Antibody mutations at a charged surface of the penicillinase repressor

The target is a penicillinase repressor from Pseudomonadota, a member of a family of DNA-binding proteins known for regulating resistance to beta-lactam antibiotics. The site is a largely helical surface where lysines and arginines lie close to acidic residues, with serines and a little hydrophobic surface nearby.

Target sequence: MKPLASELFILKHLWKSGSQSIGEIHNAIKIDLGWSRSSSRKTVERMVDKGLLNVRDEHGLNIYRAQAKKIPTLAGLIQSFAADVLGLDGPLPVSNLVKSQLLSGDELAELEAVLNAADDQQKKNG

Starting antibody Fv: VH: QVQLVQSGAEVKKPGASVKVSCKASGYTFTSDYMHWVRQAPGQGLEWMGYIFPGTGQAKYNEKFKGKATMTSDTSASTAYMELSSLRSDDTAVYYCARQEDDMNSLDYWGQGTTVTVSS VL: DIVMTQSPSTLSASVGDRVTITCKASQSDLDDLAWYQQKPGKAPKLLISDTTKLQSGVPSRFSGSGSGTEFTLTISSLQPDDFATYFCQQTFDGRWTFGQGTKLEIK

Co-folded model of the target and the binder:
């Protein structure tokens, strides 16, 4: 499942912050997305339906966390961009990224390994 | 183009169950929501619930919890709604309707399935 | 529960008239109102989403407006094809609610 742009914004927040209530999520995103609390709640609940988040009840309060994992999600987005936008037949070389506000050096290596494994599988089937 | 084709009319006795199908085409079935809406004779529209076929997650109007069961078969691009313990006041037309992801409206509707409950 | 109340319940009008149908919500801060048209024996058809967004293929004589708790559907010049029942609909807290309907009849 590929997240929408607004859903990715929420995932990036939760990958950093961990588990949060709807109020905490709304406060974190409302200015950047320009959303009401109602819109934030609808989106978060739909993300649970879609398997991007999961929710647990803590004493009558719903607590949300990312279920979509960071590296597989980013790999999928990069693969879609490479194939659908750039028309590339092979993986993007991501190991030369100098600085990322989202990814550590270890995470960049993991991402590259995931992308290379997917490309090797594609060539084996082709 | 998007098309939702429902199963045919049903006549049932009180206490029986019925399973209505809704076959979708023209879009990625697992990427959007499927809703069920009922309309009793001469009455307005009543929301029953939805399923997200991509995960199988369903949400119900409280009135229909324990009464309706919403499922899907992703290999057949088909949603199902089953009603149990039918009563005469379950006589209605039952519609499936698609909610496009991130939208707050139902943009495509099935033709409706008439369920008649009588002795 | 959210209640959506339409007025009037029945409206008689002539071809060429400007007509307005009102939908009132029991709670405020809703901008996601939709309008549907239904003819006898047919499924509803979406006309307007997100209060004002006209669906593809819907004539421009249809328009939606409103905010907060009060919303309107306007038909600027009524045509023979417009005689039908109209429903508003909103979502709140994962629940979907329709108004009771407004029957638009030819005079």
């Amino acid at each position: 499942m590929k997240p929408l742009a607004s859903e990715l914004f929420i995932l990036k927040h939760l990958w950093k912050s961990g588990s949060q209530s709807i109020g905490e999520i709304h406060n974190a995103i409302k200015i950047d997305l320009g959303w009401s609390r109602s819109s934030s709640r609808k989106t978060v609940e739909r993300m649970v339906d879609k398997g991007l988040l999961n929710v647990r009840d803590e004493h009558g309060l719903n607590i949300y966390r990312a279920q979509a994992k960071k590296i597989p999600t980013l790999a999928g987005l990069i693969q879609s961009f490479a194939a659908d936008v750039l028309g590339l037949d092979g993986p993007l070389p991501v190991s030369n990224l100098v600085k990322s506000q989202l990814l550590s050096g270890d995470e960049l290596a993991e991402l590259e390994a995931v992308l290379n494994a997917a490309d090797d599988q594609q060539k084996k089937n082709g | 183009q998007v098309q939702l084709v429902q199963s045919g009319a049903e006549v049932k006795k009180p206490g029986a169950s019925v399973k209505v199908s809704c076959k979708a085409s023209g879009y990625t079935f697992t990427s959007d929501y499927m809703h069920w809406v009922r309309q009793a004779p001469g009455q307005g529209l009543e929301w029953m619930g939805y399923i997200f076929p991509g995960t199988g997650q369903a949400k119900y109007n409280e009135k229909f919890k324990g009464k309706a069961t919403m499922t899907s078969d992703t290999s057949a691009s088909t949603a199902y709604m089953e009603l149990s313990s039918l009563r005469s006041d379950d006589t209605a037309v039952y519609y499936c309707a698609r909610q496009e992801d991130d939208m707050n409206s139902l943009d495509y509707w099935g033709q409706g399935t008439t369920v008649t409950v009588s002795s | 529960d959210i209640v959506m109340t339409q007025s009037p319940s029945t409206l008689s009008a002539s071809v060429g008239d400007r007509v307005t149908i009102t939908c009132k919500a029991s709670q405020s801060d809703l901008d996601d109102l939709a309008w549907y048209q239904q003819k006898p024996g047919k499924a509803p058809k979406l006309l307007i989403s997100d209060t004002t967004k006209l669906q593809s293929g819907v004539p421009s004589r249809f328009s939606g407006s409103g905010s907060g708790t009060e919303f309107t559907l306007t038909i600027s010049s009524l045509q023979p094809d417009d005689f039908a029942t109209y429903f508003c609909q909103q979502t709140f807290d994962g629940r979907w609610t329709f108004g009771q309907g407004t029957k638009l009849e030819i005079k």

Every structure and binding outcome described here comes from computation, not measurement. Residues are numbered sequentially along each chain, without an antibody numbering scheme. All mutations are in the antibody, and each trial is compared with the best design so far, called the incumbent.

Trial 1 combines heavy-chain N104E in CDR-H3 with light-chain T91W in CDR-L3. The original residues hydrogen-bond to target Arg46 and Lys42, respectively. Predicted affinity is far lower, and the starting design stays. The model cannot place the variant reliably; the bulky tryptophan or the longer glutamate may fit poorly.

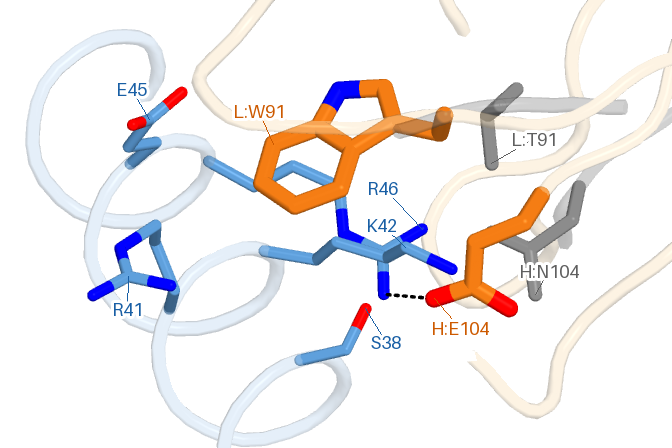
Light-chain T91W and heavy-chain N104E near target Ser38, Lys42 and Arg46, with old side chains gray, new ones orange and target residues blue. The close-ups each come from a single predicted structure, whose polar contacts are dashed; the text goes by what most predictions agree on, which may be fewer bonds.

Trial 2 makes heavy-chain Y33F in CDR-H1 and Q57N in CDR-H2. The tyrosine packs against and hydrogen-bonds to target Arg46 and Asp49, while the glutamine rests on Asp49. The variant ranks higher and becomes the incumbent. Phenylalanine gives up the hydrogen bonds but extends its packing to target Lys50, and asparagine bonds to the Asp49 backbone. Together these gains appear to outweigh the losses, which include a backbone bond from heavy-chain Met103 to target Arg46.

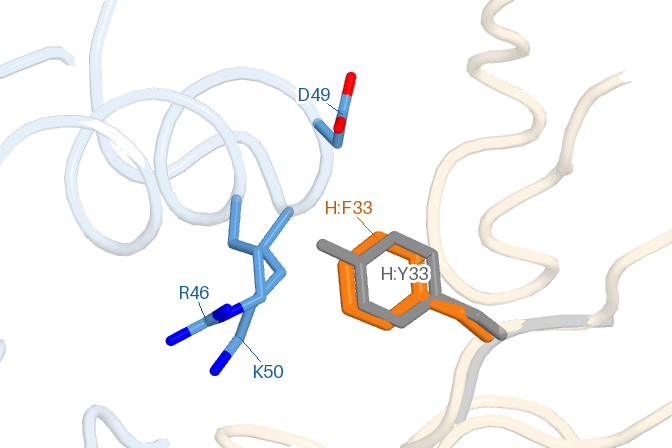
Heavy-chain Y33F beside target Arg46, Asp49 and Lys50.

Trial 3 restores that tyrosine with heavy-chain F33Y and adds Y50P in CDR-H2, where the old side chain packs against and hydrogen-bonds to target Asp49. By the model, the variant is much less likely to bind. No dependable complex emerges. Since the starting design accommodates heavy-chain Tyr33, suspicion falls on proline, which lacks the hydroxyl and may distort the backbone.

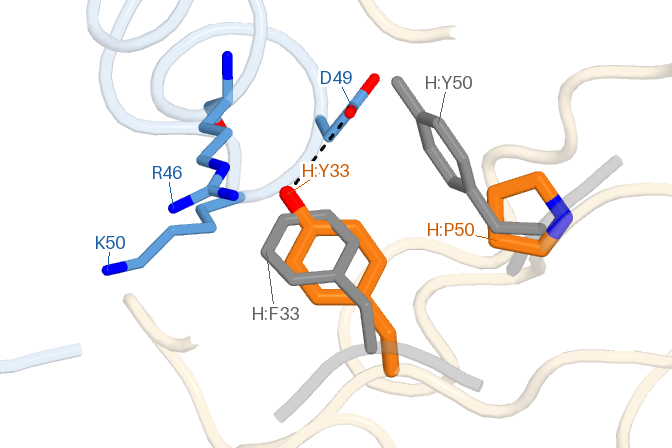
Heavy-chain F33Y and Y50P with target Arg46, Asp49 and Lys50.

Trial 4 tests heavy-chain N104D alone, replacing the asparagine bonded to target Arg46. Predicted affinity is about the same, and the incumbent stays. Aspartate forms salt bridges with target Lys42 and Arg46, but the cost of stripping water from the charges may cancel their benefit.

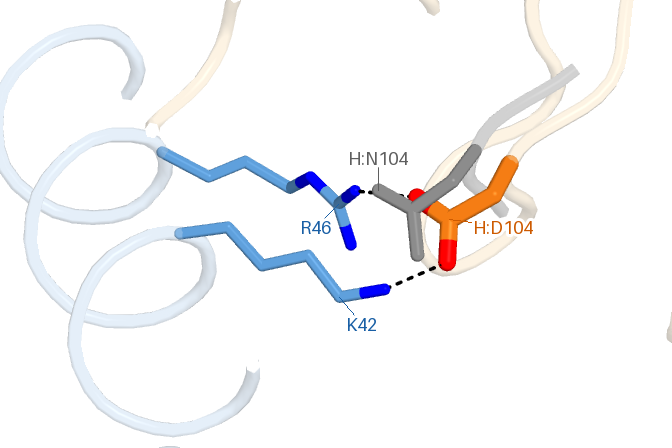
Heavy-chain N104D with target Lys42 and Arg46.

Trial 5 pairs heavy-chain F33T with K59H in CDR-H2. The phenylalanine lies against target Arg46, Asp49 and Lys50, whereas the lysine only grazes Glu45. The variant ranks far lower. Its placement is uncertain, but threonine is plausibly too small to replace the ring's packing.

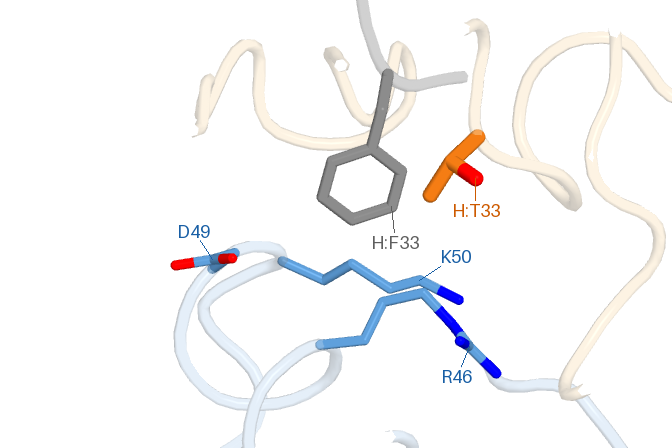
Heavy-chain F33T near target Arg46, Asp49 and Lys50.

Trial 6 introduces light-chain F92D in CDR-L3, where phenylalanine hardly reaches target Lys42. Predicted affinity is higher, and the mutation is carried forward. Aspartate makes a salt bridge to Lys42 and a hydrogen bond to target Ser38, while its backbone bonds to Ser38 and Arg41. Light-chain Asp32 loses its bridge to target Lys42, but light-chain Asp93 no longer lies near the like charge of target Glu45. A small acid seems to suit this polar, basic patch better than a loosely engaged ring.

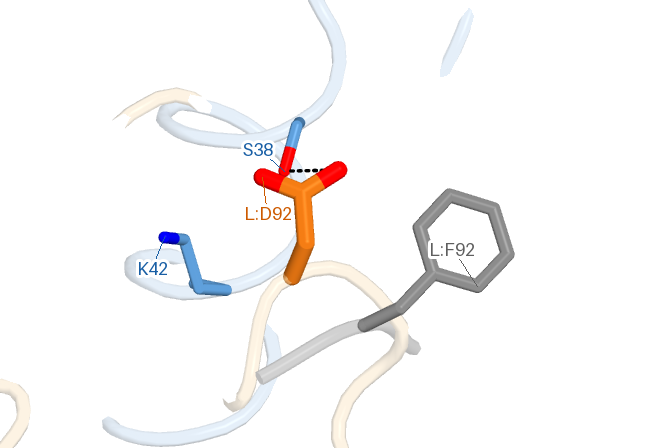
Light-chain F92D beside target Ser38 and Lys42.

Trial 7 lengthens that acid with light-chain D92E, while heavy-chain N104G removes the side chain bonded to target Arg46. The pair ranks far lower. Glutamate merely rests against target Lys42, and glycine makes no lasting contact. Heavy-chain Asp101 also loses target Lys50, although heavy-chain Lys59 gains a bridge to target Asp49. Keeping the charge is probably insufficient when the bonding geometry changes, though either mutation could be responsible.

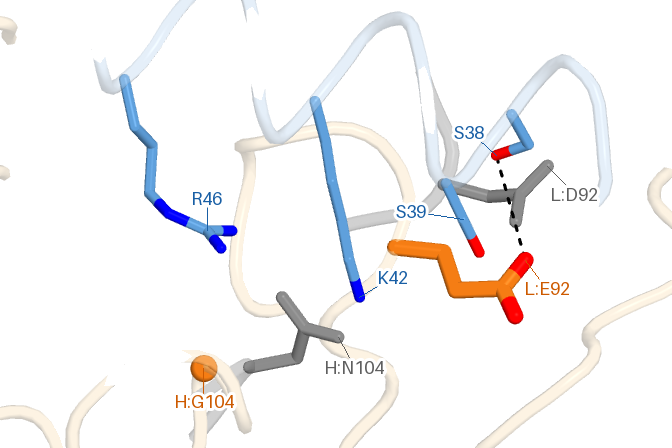
Light-chain D92E and heavy-chain N104G with target Ser38, Ser39, Lys42 and Arg46.

Trial 8 combines heavy-chain M103R in CDR-H3 with light-chain T91D. In the incumbent, these positions only brush target Arg46 and Lys42, respectively. Predicted affinity is lower. Aspartate bridges to Arg46, but the new arginine scarcely engages, and light-chain Asp92 loses its backbone bond to target Arg41. Adding positive charge beside target Arg46 may contribute to the decline.

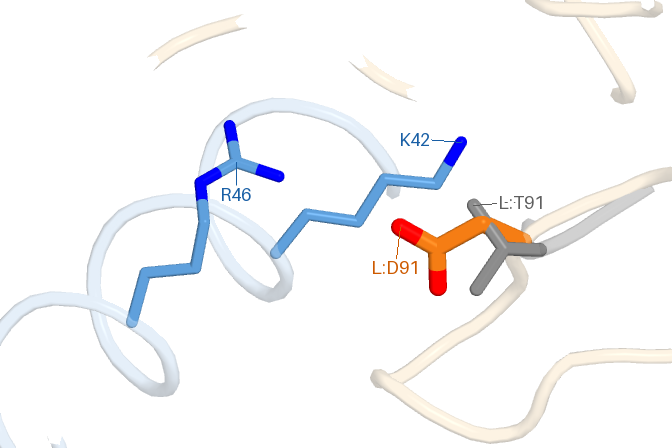
Light-chain T91D near target Lys42 and Arg46.

Trial 9 makes heavy-chain T55L in CDR-H2 and light-chain D92L. The threonine bonds to the target Asp49 backbone and touches Lys50; the aspartate engages target Ser38, Arg41 and Lys42. The model finds binding much less likely and settles on no clear arrangement. Leucine side chains form neither hydrogen bonds nor salt bridges, which probably matters at such polar sites.

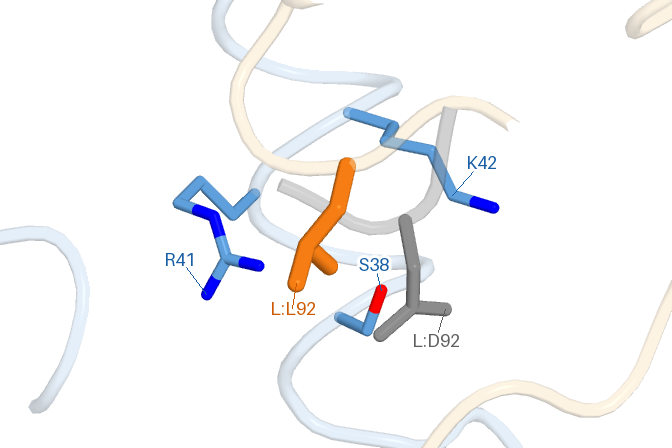
Light-chain D92L, laid onto the earlier design's pose, with target Ser38, Arg41 and Lys42.

Trial 10 repeats heavy-chain N104D at the hydrogen bond to target Arg46, now with light-chain Asp92 present. The ranking is essentially unchanged, and asparagine stays. The bridges to target Lys42 and Arg46 form again, showing that added contacts need not raise predicted affinity.

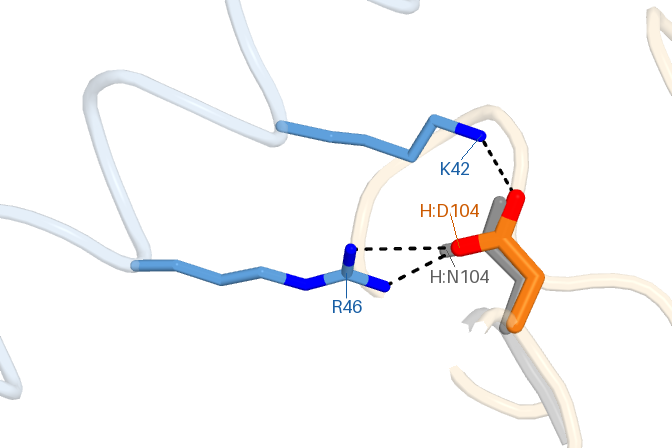
Heavy-chain N104D beside target Lys42 and Arg46.

Trial 11 uses heavy-chain F52W to enlarge the CDR-H2 ring lying against target Met1 and Lys50. The variant ranks lower. Tryptophan keeps both partners, but contacts shift elsewhere: light-chain Asp92 loses hydrogen bonds to target Ser38 and Arg41, while target Leu4 and Lys42 gain contacts. The larger ring may nudge the whole interface, though the local packing does not explain the result.

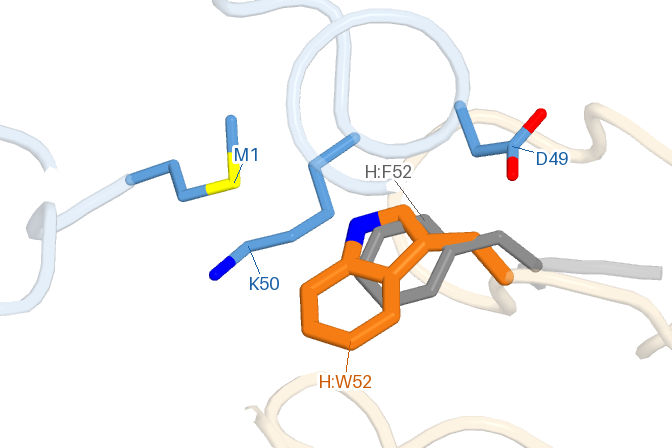
Heavy-chain F52W with target Met1, Asp49 and Lys50.

Trial 12 pairs heavy-chain T55F with D101A in CDR-H3. The threonine bonds to the target Asp49 backbone, and the aspartate bridges to target Lys50 while lying near the like-charged Glu7. Predicted affinity is far lower. Phenylalanine lies against target Lys50 and Gly51, alanine makes little contact, and heavy-chain Asn57 also loses its bond to the target Asp49 backbone. The lost polar contacts seem to outweigh both new contacts and any relief of repulsion.

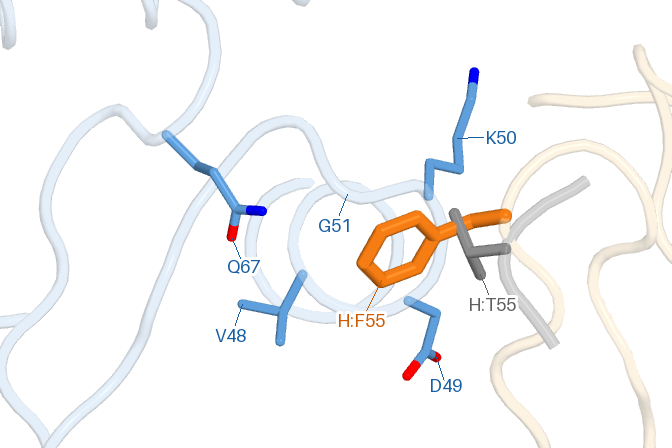
Heavy-chain T55F near target Val48, Asp49, Lys50 and Gly51.

Trial 13 combines heavy-chain D102G and N104D in CDR-H3. The old aspartate touches target Leu4 and bridges to Arg46, which the asparagine also bonds. The variant ranks higher, and both mutations enter the incumbent. Glycine makes little contact, but heavy-chain Asp104 bridges to target Lys42 and Arg46. Heavy-chain Met103 regains its backbone bond to Arg46, and heavy-chain Asp101 reaches Leu4. Because N104D alone is neutral in this background, glycine appears to make the difference, perhaps by letting the loop settle or by easing crowding among its acids. D102G alone is untested.

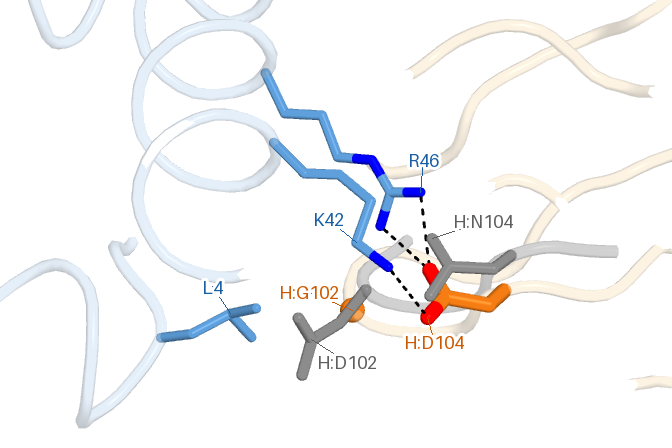
Heavy-chain D102G and N104D with target Leu4, Lys42 and Arg46.

Trial 14 makes heavy-chain F52Q and, in CDR-H3, Q99E. The ring packs against target Met1 and Lys50, while the old glutamine skims Arg46. Binding is much less likely, by the model. The antibody sits differently, with glutamate bridging to target Lys42 and Arg46 and the new glutamine only grazing Leu4 and Lys50. The ring may help fix the antibody's orientation.

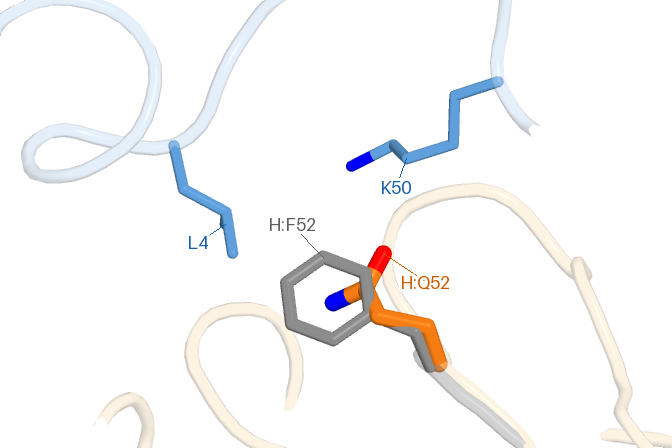
Heavy-chain F52Q near target Leu4 and Lys50, with the old binder laid onto the new pose.

Trial 15 joins heavy-chain N57R to light-chain T91E. The asparagine bonds to the target Asp49 backbone, and the threonine lightly touches target Lys42 and Arg46. Predicted affinity is lower. Arginine bonds instead to the target Val48 backbone, and glutamate bridges to Lys42 and Arg46. However, light-chain Asp31 loses hydrogen bonds to target Ser36 and Ser38, suggesting that the longer side chains displace existing contacts.

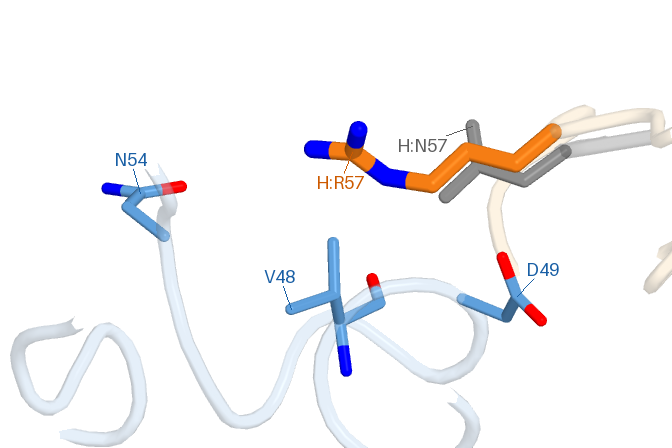
Heavy-chain N57R beside target Val48, Asp49 and Asn54.

Trial 16 makes light-chain D31T in CDR-L1 together with T91Q. The aspartate hydrogen-bonds to target Ser36, Ser38 and Ser39, while the old threonine just reaches Lys42 and Arg46. The variant ranks lower. The new threonine holds no stable contact, and glutamine's packing against target Lys42 probably cannot repay the lost serine bonds.

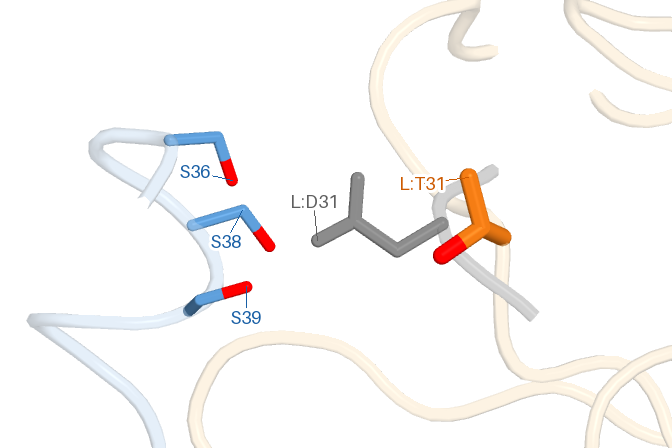
Light-chain D31T with target Ser36, Ser38 and Ser39.

Trial 17 combines heavy-chain F33D and N57Y, replacing the ring against target Arg46 and Lys50 and the amide bonded to the Asp49 backbone. Predicted affinity is far lower. With no trustworthy complex, the cause is uncertain, but lost aromatic packing and an acid near target Asp49 are plausible contributors.

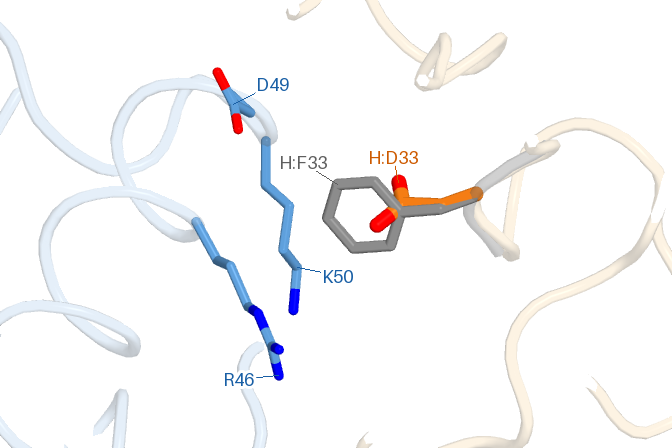
Heavy-chain F33D, laid onto the earlier design's pose, with target Arg46, Asp49 and Lys50.

The best design is that of trial 13, which ranks far higher than the start. It carries heavy-chain Y33F, Q57N, D102G and N104D, and light-chain F92D.

Final sequence: VH: QVQLVQSGAEVKKPGASVKVSCKASGYTFTSDFMHWVRQAPGQGLEWMGYIFPGTGNAKYNEKFKGKATMTSDTSASTAYMELSSLRSDDTAVYYCARQEDGMDSLDYWGQGTTVTVSS VL: DIVMTQSPSTLSASVGDRVTITCKASQSDLDDLAWYQQKPGKAPKLLISDTTKLQSGVPSRFSGSGSGTEFTLTISSLQPDDFATYFCQQTDDGRWTFGQGTKLEIK

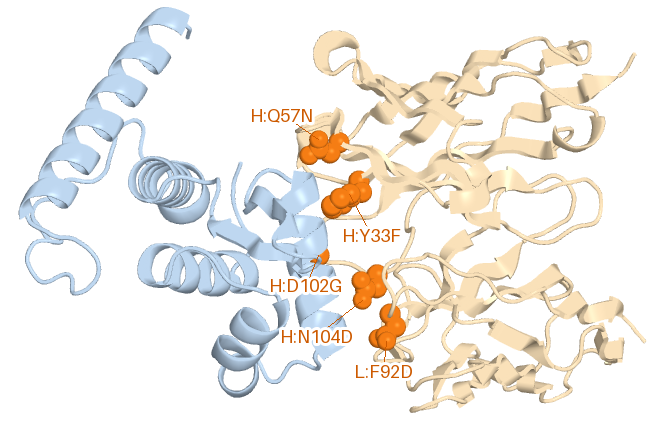
The final complex, with the target pale blue, the binder pale orange and side chains that differ from the start as orange spheres.

Against this target, the predictions favor aromatic packing surrounded by short polar side chains. Heavy-chain Phe33, Tyr50 and Phe52 cover target Met1, Arg46, Asp49 and Lys50, while heavy-chain Thr55 and Asn57 bond to the Asp49 backbone and heavy-chain Lys59 pairs with its charge. Heavy-chain Asp101 meets target Lys50, and heavy-chain Asp104 meets target Lys42 and Arg46, with glycine favored between them at position 102. Light-chain Asp31 and Asp92 supply hydrogen bonds to the target's serines.

The predictions disfavor tryptophan at heavy-chain position 52. Less certainly, since the evidence comes from paired mutations, they disfavor removing those heavy-chain rings, replacing short hydrogen-bonding residues with longer or hydrophobic ones, and putting bulk or charge at light-chain Thr91. An extra salt bridge is not enough by itself to raise predicted affinity.